The target is an archaeal peptidyl-tRNA hydrolase.

Target sequence: MAYFDLRAADEYKLVVLVREDLKMTRGKIAAQTGHAVVNCLLSVMKKDSKSFERWTLNNQPIIVLRVNSEKELFEFKAILDAQSINNSVVCDAGRTEVEPGTITCMGIGPAAASVIDKITGELKML

Starting antibody Fv, numbered sequentially along each chain: VH: QVQLVQSGAEVKKPGASVKVSCKAFGYTSTRDFIHWVRQAPGQGLEWVGWIFPGFGATNYAQKFQGRVTMTRDTSISTAYMELSRLRSDDTAVYYCARSRMGEDGGYIWGQGTMVTVSS VL: DIQMTQSPSSVSASVGDRVTIACRASESISKYLNWYQQRPGKAPQLLIYAASNLESGVPSRFSGSGSGTDFTLTINSLQPEDFATYYCQQNKNLPLTFGGGTKLEIK

Structure prediction before any mutation:
Amino acid sequence: MAYFDLRAADEYKLVVLVREDLKMTRGKIAAQTGHAVVNCLLSVMKKDSKSFERWTLNNQPIIVLRVNSEKELFEFKAILDAQSINNSVVCDAGRTEVEPGTITCMGIGPAAASVIDKITGELKML
Amino acid sequence: QVQLVQSGAEVKKPGASVKVSCKAFGYTSTRDFIHWVRQAPGQGLEWVGWIFPGFGATNYAQKFQGRVTMTRDTSISTAYMELSRLRSDDTAVYYCARSRMGEDGGYIWGQGTMVTVSS
Amino acid sequence: DIQMTQSPSSVSASVGDRVTIACRASESISKYLNWYQQRPGKAPQLLIYAASNLESGVPSRFSGSGSGTDFTLTINSLQPEDFATYYCQQNKNLPLTFGGGTKLEIK
Repeated sequence: MAYFDLRAADEYKLVVLVREDLKMTRGKIAAQTGHAVVNCLLSVMKKDSKSFERWTLNNQPIIVLRVNSEKELFEFKAILDAQSINNSVVCDAGRTEVEPGTITCMGIGPAAASVIDKITGELKML
Repeated sequence: QVQLVQSGAEVKKPGASVKVSCKAFGYTSTRDFIHWVRQAPGQGLEWVGWIFPGFGATNYAQKFQGRVTMTRDTSISTAYMELSRLRSDDTAVYYCARSRMGEDGGYIWGQGTMVTVSS
Repeated sequence: DIQMTQSPSSVSASVGDRVTIACRASESISKYLNWYQQRPGKAPQLLIYAASNLESGVPSRFSGSGSGTDFTLTINSLQPEDFATYYCQQNKNLPLTFGGGTKLEIK
């Protein structure tokens, strides 16, 4: 009880949007999600250490959601950039079933759940 | 069925500002974009920018950056475009149009608002 | 910015003719290309989205094709109501950009 804010609006999470249309294998999705998380954390630790600290204190929640196209993913990116929300797009290195340079997923945050949910809250879990 | 209804025609002098409204009737979504597109007399279509009313996030074409402001009032399902420091080459019909995130079709256009800038 | 080049700028045709309008993007836009019809004094109306899909309520005499940089709108068996201006538009990247338009006139 002593270490958390009783107001749910202060909860921090990291979201990964994964392109379901690519029909990646479970192992590939896991690896791409890992890249997205790492890229977001490397950025946020330098640019917004308080968000990183709050996320860590909340036991590092990660939510994986699906999108249906590259265009939809970049529409989300345009909104996130306009709101100055940390994000990172992941490209495949080309050693798997998808073409090299393919945009596979995007990491978002970590940031306040109340903010992220307004943008991604209607997306389905993977 | 969604309908977009825009405010009436405006006549302005150079240097003034204009604010055009676009009210949505029918089903709307937090995933809708409201675009603004203009057409000078006898000319083609030119994208001005969009607002994402759910957040008020905006993106403007570079040509209009610094002169255009897009806002919304979600309580009345209305988006606004304000263009400042008007000049004669801003004379055009200004359209609003709705698209929905993640969808390729389903663009719905307002009837247009004529803005005339003359001395 | 992605430049959209439309040709021809105008075409004269008769009712019953087949007309083809071309649109070229300065870089690949995949399939993210819309076609609009604009009658005089009216707002544009969406005809074709994602290069080849007919919007609801659009007659089947309209068809679209292409991907990448080269796209075509085809109107089979022109009708009197088809005499209008046609615009292509890419919606892959911001800023969204339009072709210069093609005015279709009765011969």

Every structure and every effect on binding described here is computed, not measured.

What happens when heavy F33L and heavy F52Y are made together?

The pair is predicted to weaken binding greatly. In the starting design, heavy F33 in CDR-H1 rests against target E75 and I79, and heavy F52 in CDR-H2 also meets I79. One mutation removes an aromatic ring and the other adds a hydroxyl. The variant cannot be placed reliably on the target, and this step does not separate the two effects. The starting sequence remains the working design.

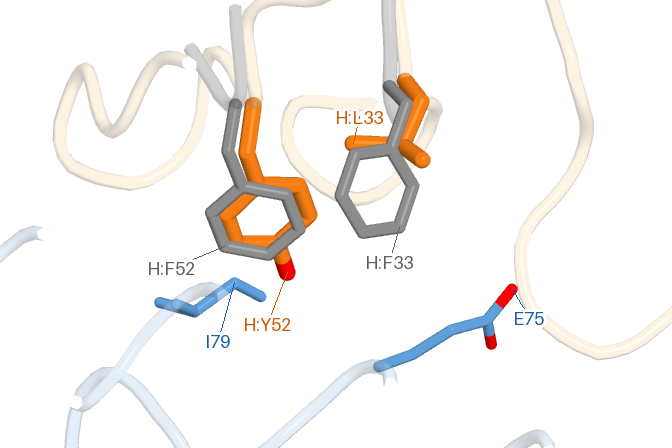
Heavy F33L and F52Y are overlaid on the earlier pose near target E75 and I79, with old side chains gray, new ones orange and target residues blue. Only one of the repeated predictions is pictured each time, with dashes for its possible hydrogen bonds; the description keeps to bonds found in a majority of the models.

How does heavy A57I, in CDR-H2, affect binding?

The modelled interaction gets weaker. Isoleucine lies against target Q83 as alanine does, but heavy W50 loses target A78, and the salt bridge from heavy D104 to target K71 breaks. The larger, branched side chain may shift the antibody enough to disturb contacts elsewhere. Alanine stays.

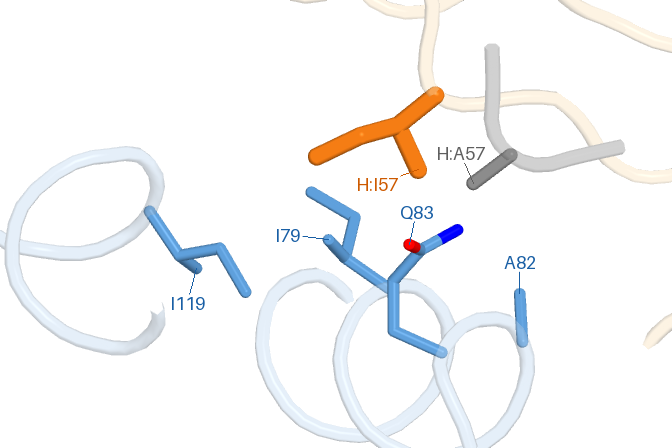
Heavy A57I is shown with target I79, A82, Q83 and I119.

What does heavy E103V do in CDR-H3?

Predicted binding stays about the same. Both glutamate and valine only graze target K71, so the charge here seems to matter little. Heavy D104 also loses its salt bridge to that lysine, which suggests the bridge is dispensable. The mutation is not carried forward.

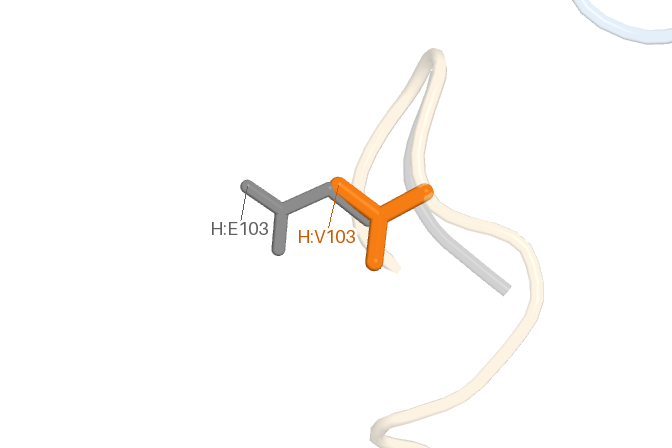
Heavy E103V is shown with no target residue near enough to draw.

Suppose CDR-H3 takes both heavy M101Y and heavy D104K: what follows?

The modelled interaction gets much weaker. Heavy M101 fits its flexible chain against target E75, F76 and I79, while heavy D104 pairs with target K71. The variant has no dependable pose. A rigid tyrosine might crowd the first site, and lysine might repel target K71, but neither can be singled out. Both mutations are dropped.

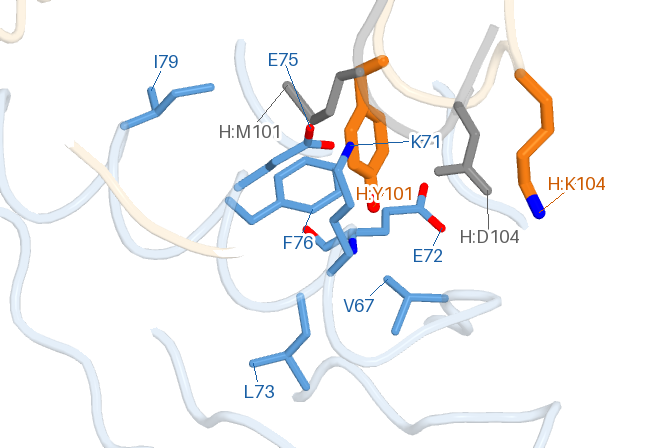
Heavy M101Y and D104K are overlaid on the earlier pose near target K71, E72, E75, F76 and I79.

And what about heavy M101L on its own?

This mutation is predicted to strengthen binding. Leucine keeps the contacts with target E75 and F76 but gives up I79, while heavy F55 gains a backbone hydrogen bond to target Q83. Leucine is hydrophobic like methionine but shorter and less flexible, which may let the antibody settle better against the helix. Heavy L101 enters the working design.

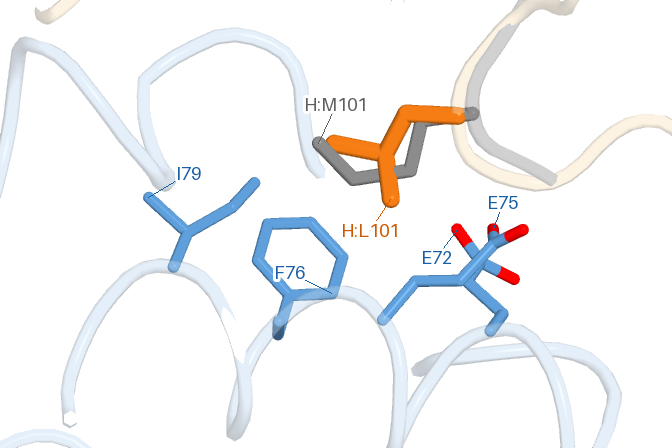
Heavy M101L is shown among target E72, E75, F76 and I79.

How does the design respond to heavy F52I with light K92N?

A large weakening of binding is predicted. Beforehand, the ring of heavy F52 leans on target I79, whereas light K92 in CDR-L3 merely brushes target E70. No trustworthy placement emerges afterward. Losing the ring is a plausible cause, given its closer contact, although this step cannot establish that. Neither mutation is kept.

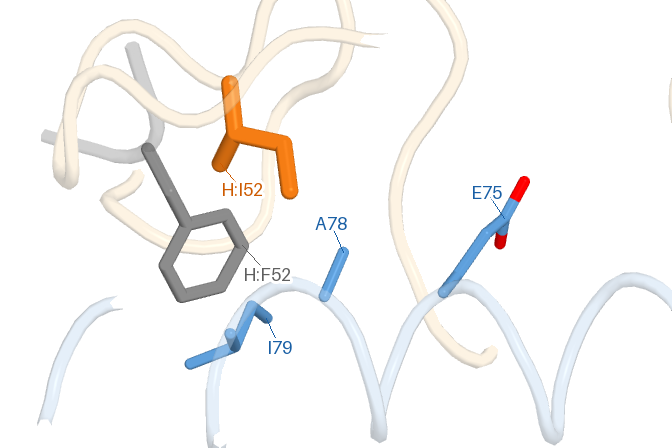
Heavy F52I is shown with target E75, A78 and I79.

What comes of combining heavy G102R and light L94Y?

Together they are predicted to weaken binding sharply. Heavy G102 in CDR-H3 hydrogen-bonds through its backbone to target E75, and light L94 in CDR-L3 just reaches target A78. The new arrangement is too uncertain to read. Arginine could disrupt a close backbone approach that glycine permits, or tyrosine could be too bulky for its site. The working design is unchanged.

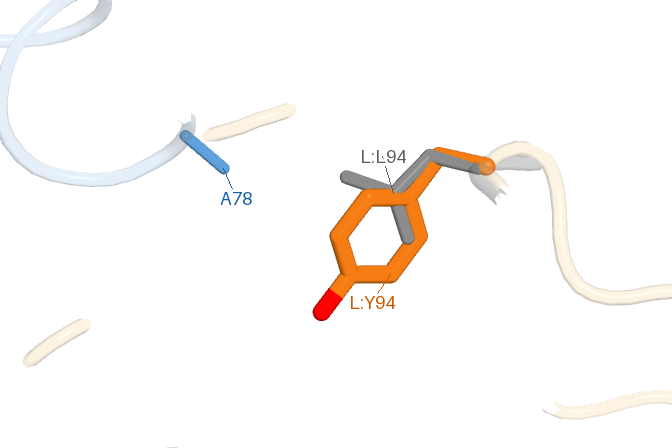
Light L94Y is overlaid on the earlier pose beside target A78.

Where do heavy G56A and heavy L101E lead?

The modelled interaction becomes far weaker. Heavy G56 in CDR-H2 has only a glancing contact with target Q83, while heavy L101 sits against target E75 and F76. The variant finds no convincing pose. Glutamate would bring negative charge to a partly hydrophobic site beside an acidic residue, though losing glycine could also strain CDR-H2. Both mutations are set aside.

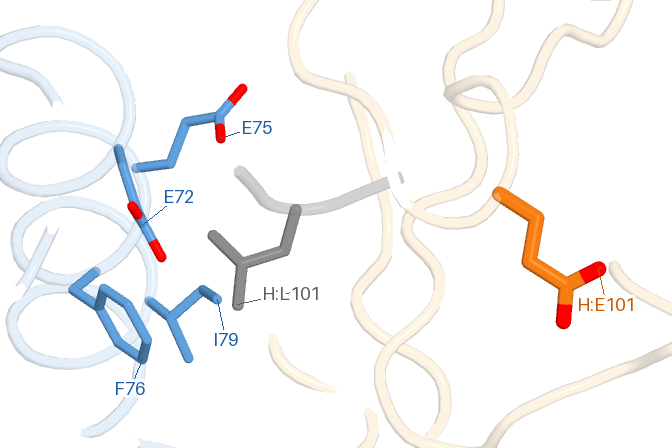
Heavy L101E is overlaid on the earlier pose among target E72, E75, F76 and I79.

What if heavy A57S accompanies heavy L101W?

This step is predicted to weaken binding greatly. In the working design, heavy A57 nestles against target I79 and Q83, and heavy L101 against target E75 and F76. Their replacements cannot be positioned with confidence. Tryptophan may overfill the space that suits leucine, and serine adds polarity beside a hydrophobic residue; either could contribute. Alanine and leucine remain.

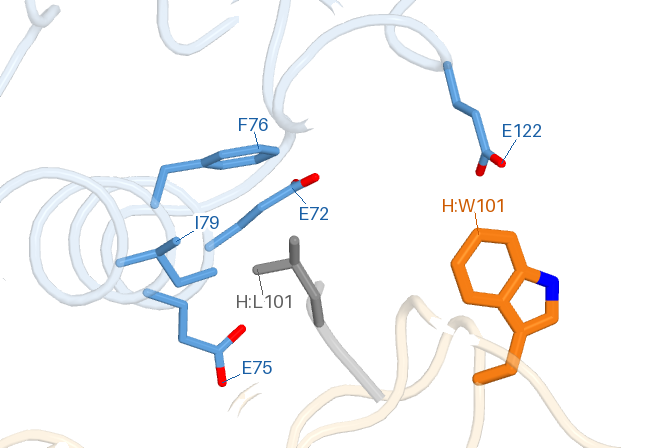
Heavy L101W is overlaid on the earlier pose with target E72, E75, F76, I79 and E122.

How do heavy D104Y and light K92N fare together?

The modelled interaction gets much weaker. Tyrosine lies against target K71 in place of the aspartate's salt bridge, and light N92 has no lasting contact where lysine skimmed target E70. Heavy L101 shifts from target E75 to E72, and heavy F55 loses its backbone hydrogen bond to target Q83. Since heavy E103V loses the same bridge without evident cost, the wider rearrangement may matter more. Light K92N is never tested alone, so its share is unknown. The pair is discarded.

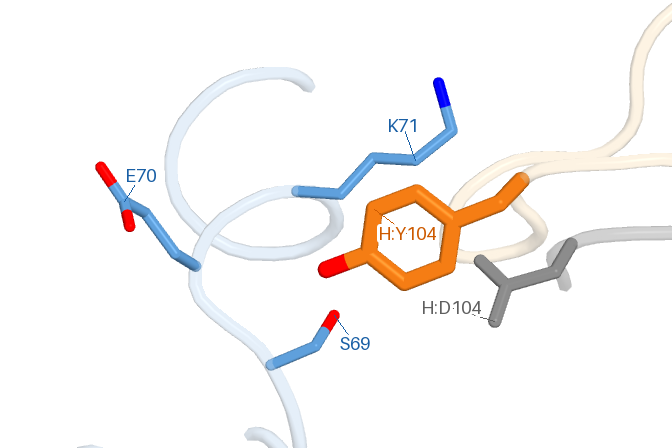
Heavy D104Y is shown near target S69, E70 and K71.

What is the effect of heavy A57N plus heavy D104Q?

Binding is predicted to weaken by a wide margin. Asparagine puts a larger, polar group where alanine meets target I79 and Q83, and glutamine removes the charge that pairs with target K71. No reliable pose reveals the new contacts. Limited room at heavy position 57 would fit the isoleucine result too, but remains an inference. The working design takes neither mutation.

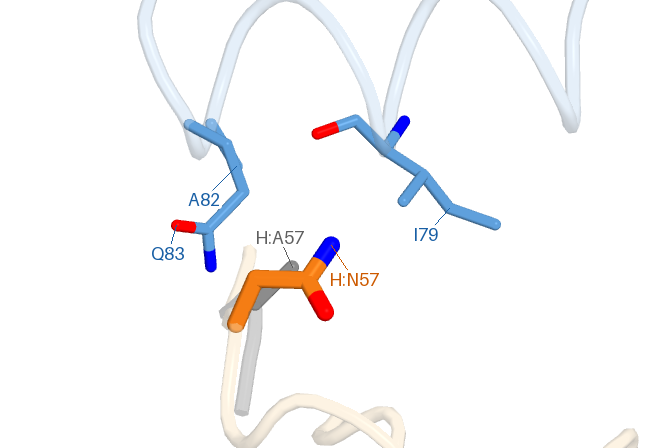
Heavy A57N is overlaid on the earlier pose beside target I79, A82 and Q83.

What happens with heavy F55V in CDR-H2 and heavy S99H in CDR-H3?

The modelled interaction gets stronger. Valine keeps phenylalanine's contacts with target Q83, K118 and I119, but loses target I85 and the backbone hydrogen bond to Q83. Histidine forms a hydrogen bond to target E75, where the shorter serine has no consistent target partner. Meanwhile, target K71 loses both a backbone hydrogen bond with heavy E103 and its salt bridge with heavy D104. The new bond may outweigh these losses, or valine may fit more easily; the two effects are not separated. Both mutations join the working design.

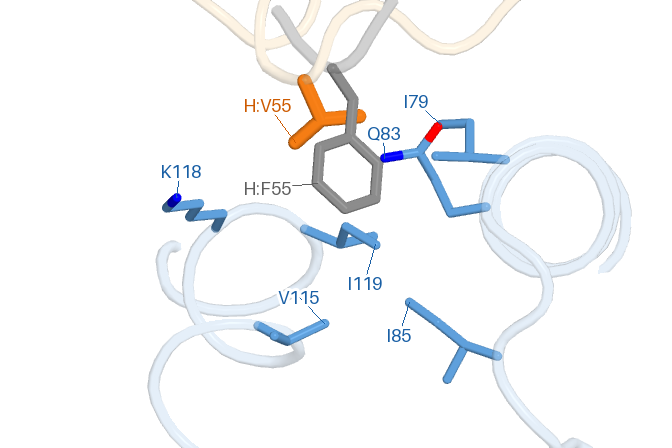
Heavy F55V is shown with target I79, Q83, I85, V115, K118 and I119.

How does heavy F52Y behave when made alone?

The modelled interaction is essentially unchanged. Tyrosine rests on target I79 just as phenylalanine does, so the ring appears to serve with or without a hydroxyl. This points toward heavy F33L as the trouble in the first step, although the surrounding sequence now differs. Phenylalanine is retained.

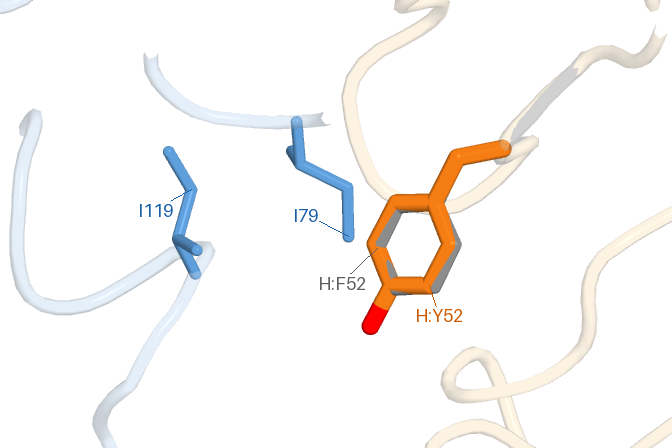
Heavy F52Y is shown beside target I79 and I119.

What results from heavy T30S and heavy F33T, both in CDR-H1?

The pair is predicted to weaken binding. Serine preserves threonine's hydrogen bond to target E122 and adds a backbone bond and close packing there. Heavy S29 also bonds to that glutamate, and heavy F52 reaches target I119. However, the small heavy T33 loses the ring's contacts with target E75 and I79, and heavy H99 no longer bonds to E75. The gains around target E122 apparently cannot offset these losses, so neither mutation is adopted.

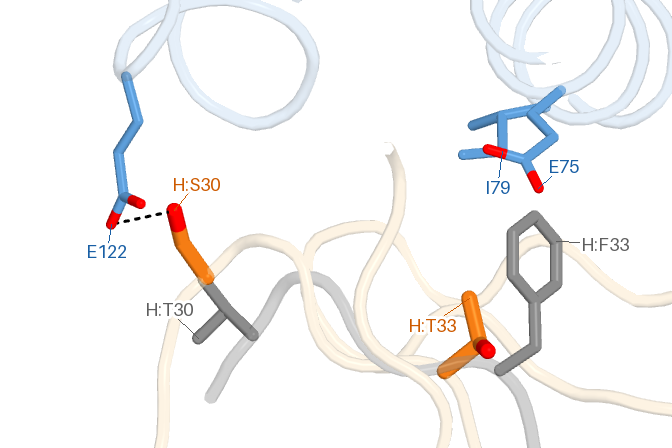
Heavy T30S and F33T are shown with target E75, I79 and E122.

The best design overall carries heavy M101L, F55V and S99H, and is predicted to bind far more strongly than the start, with a confidently modelled interface.

Its sequence is: VH: QVQLVQSGAEVKKPGASVKVSCKAFGYTSTRDFIHWVRQAPGQGLEWVGWIFPGVGATNYAQKFQGRVTMTRDTSISTAYMELSRLRSDDTAVYYCARHRLGEDGGYIWGQGTMVTVSS VL: DIQMTQSPSSVSASVGDRVTIACRASESISKYLNWYQQRPGKAPQLLIYAASNLESGVPSRFSGSGSGTDFTLTINSLQPEDFATYYCQQNKNLPLTFGGGTKLEIK

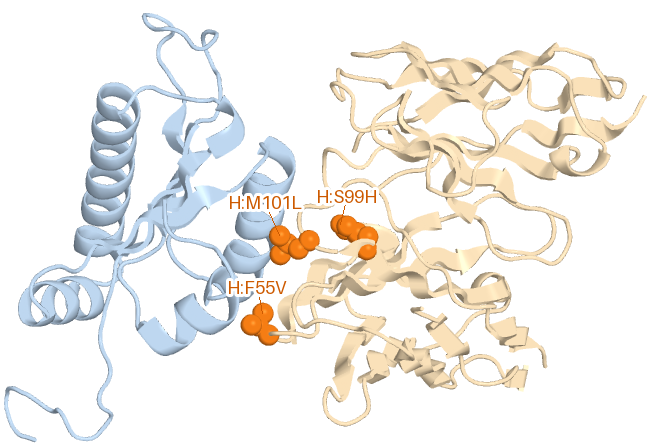
The whole final complex shows the target in pale blue, the binder in pale orange and the side chains that differ from the start as orange spheres.

The predictions favor a binder that covers the target's helical surface from E75 to Q83 with hydrophobic side chains while offering hydrogen bonds to E75. Aromatic heavy F33, W50 and F52 gather around target I79, with tyrosine tolerated at heavy 52. Leucine is preferred at heavy 101, against target F76, and small alanine at heavy 57. Heavy H99 and the backbone of heavy G102 supply the bonds to target E75. The histidine is favored in combination with heavy V55, which meets target Q83, K118 and I119.

Around this core, heavy R31 forms a salt bridge with target E72, heavy T30 hydrogen-bonds to target E122, and light Y32 and N91 lie against target K71. A salt bridge to that lysine appears optional, although every pair that replaces heavy D104 fares badly.

The predictions argue against isoleucine at heavy 57. More tentatively, because the evidence comes from paired mutations, they also discourage removing the rings at heavy 33 or 52, putting polar residues at heavy 57, placing a large aromatic or an acid at heavy 101, and replacing heavy G102 with a long side chain.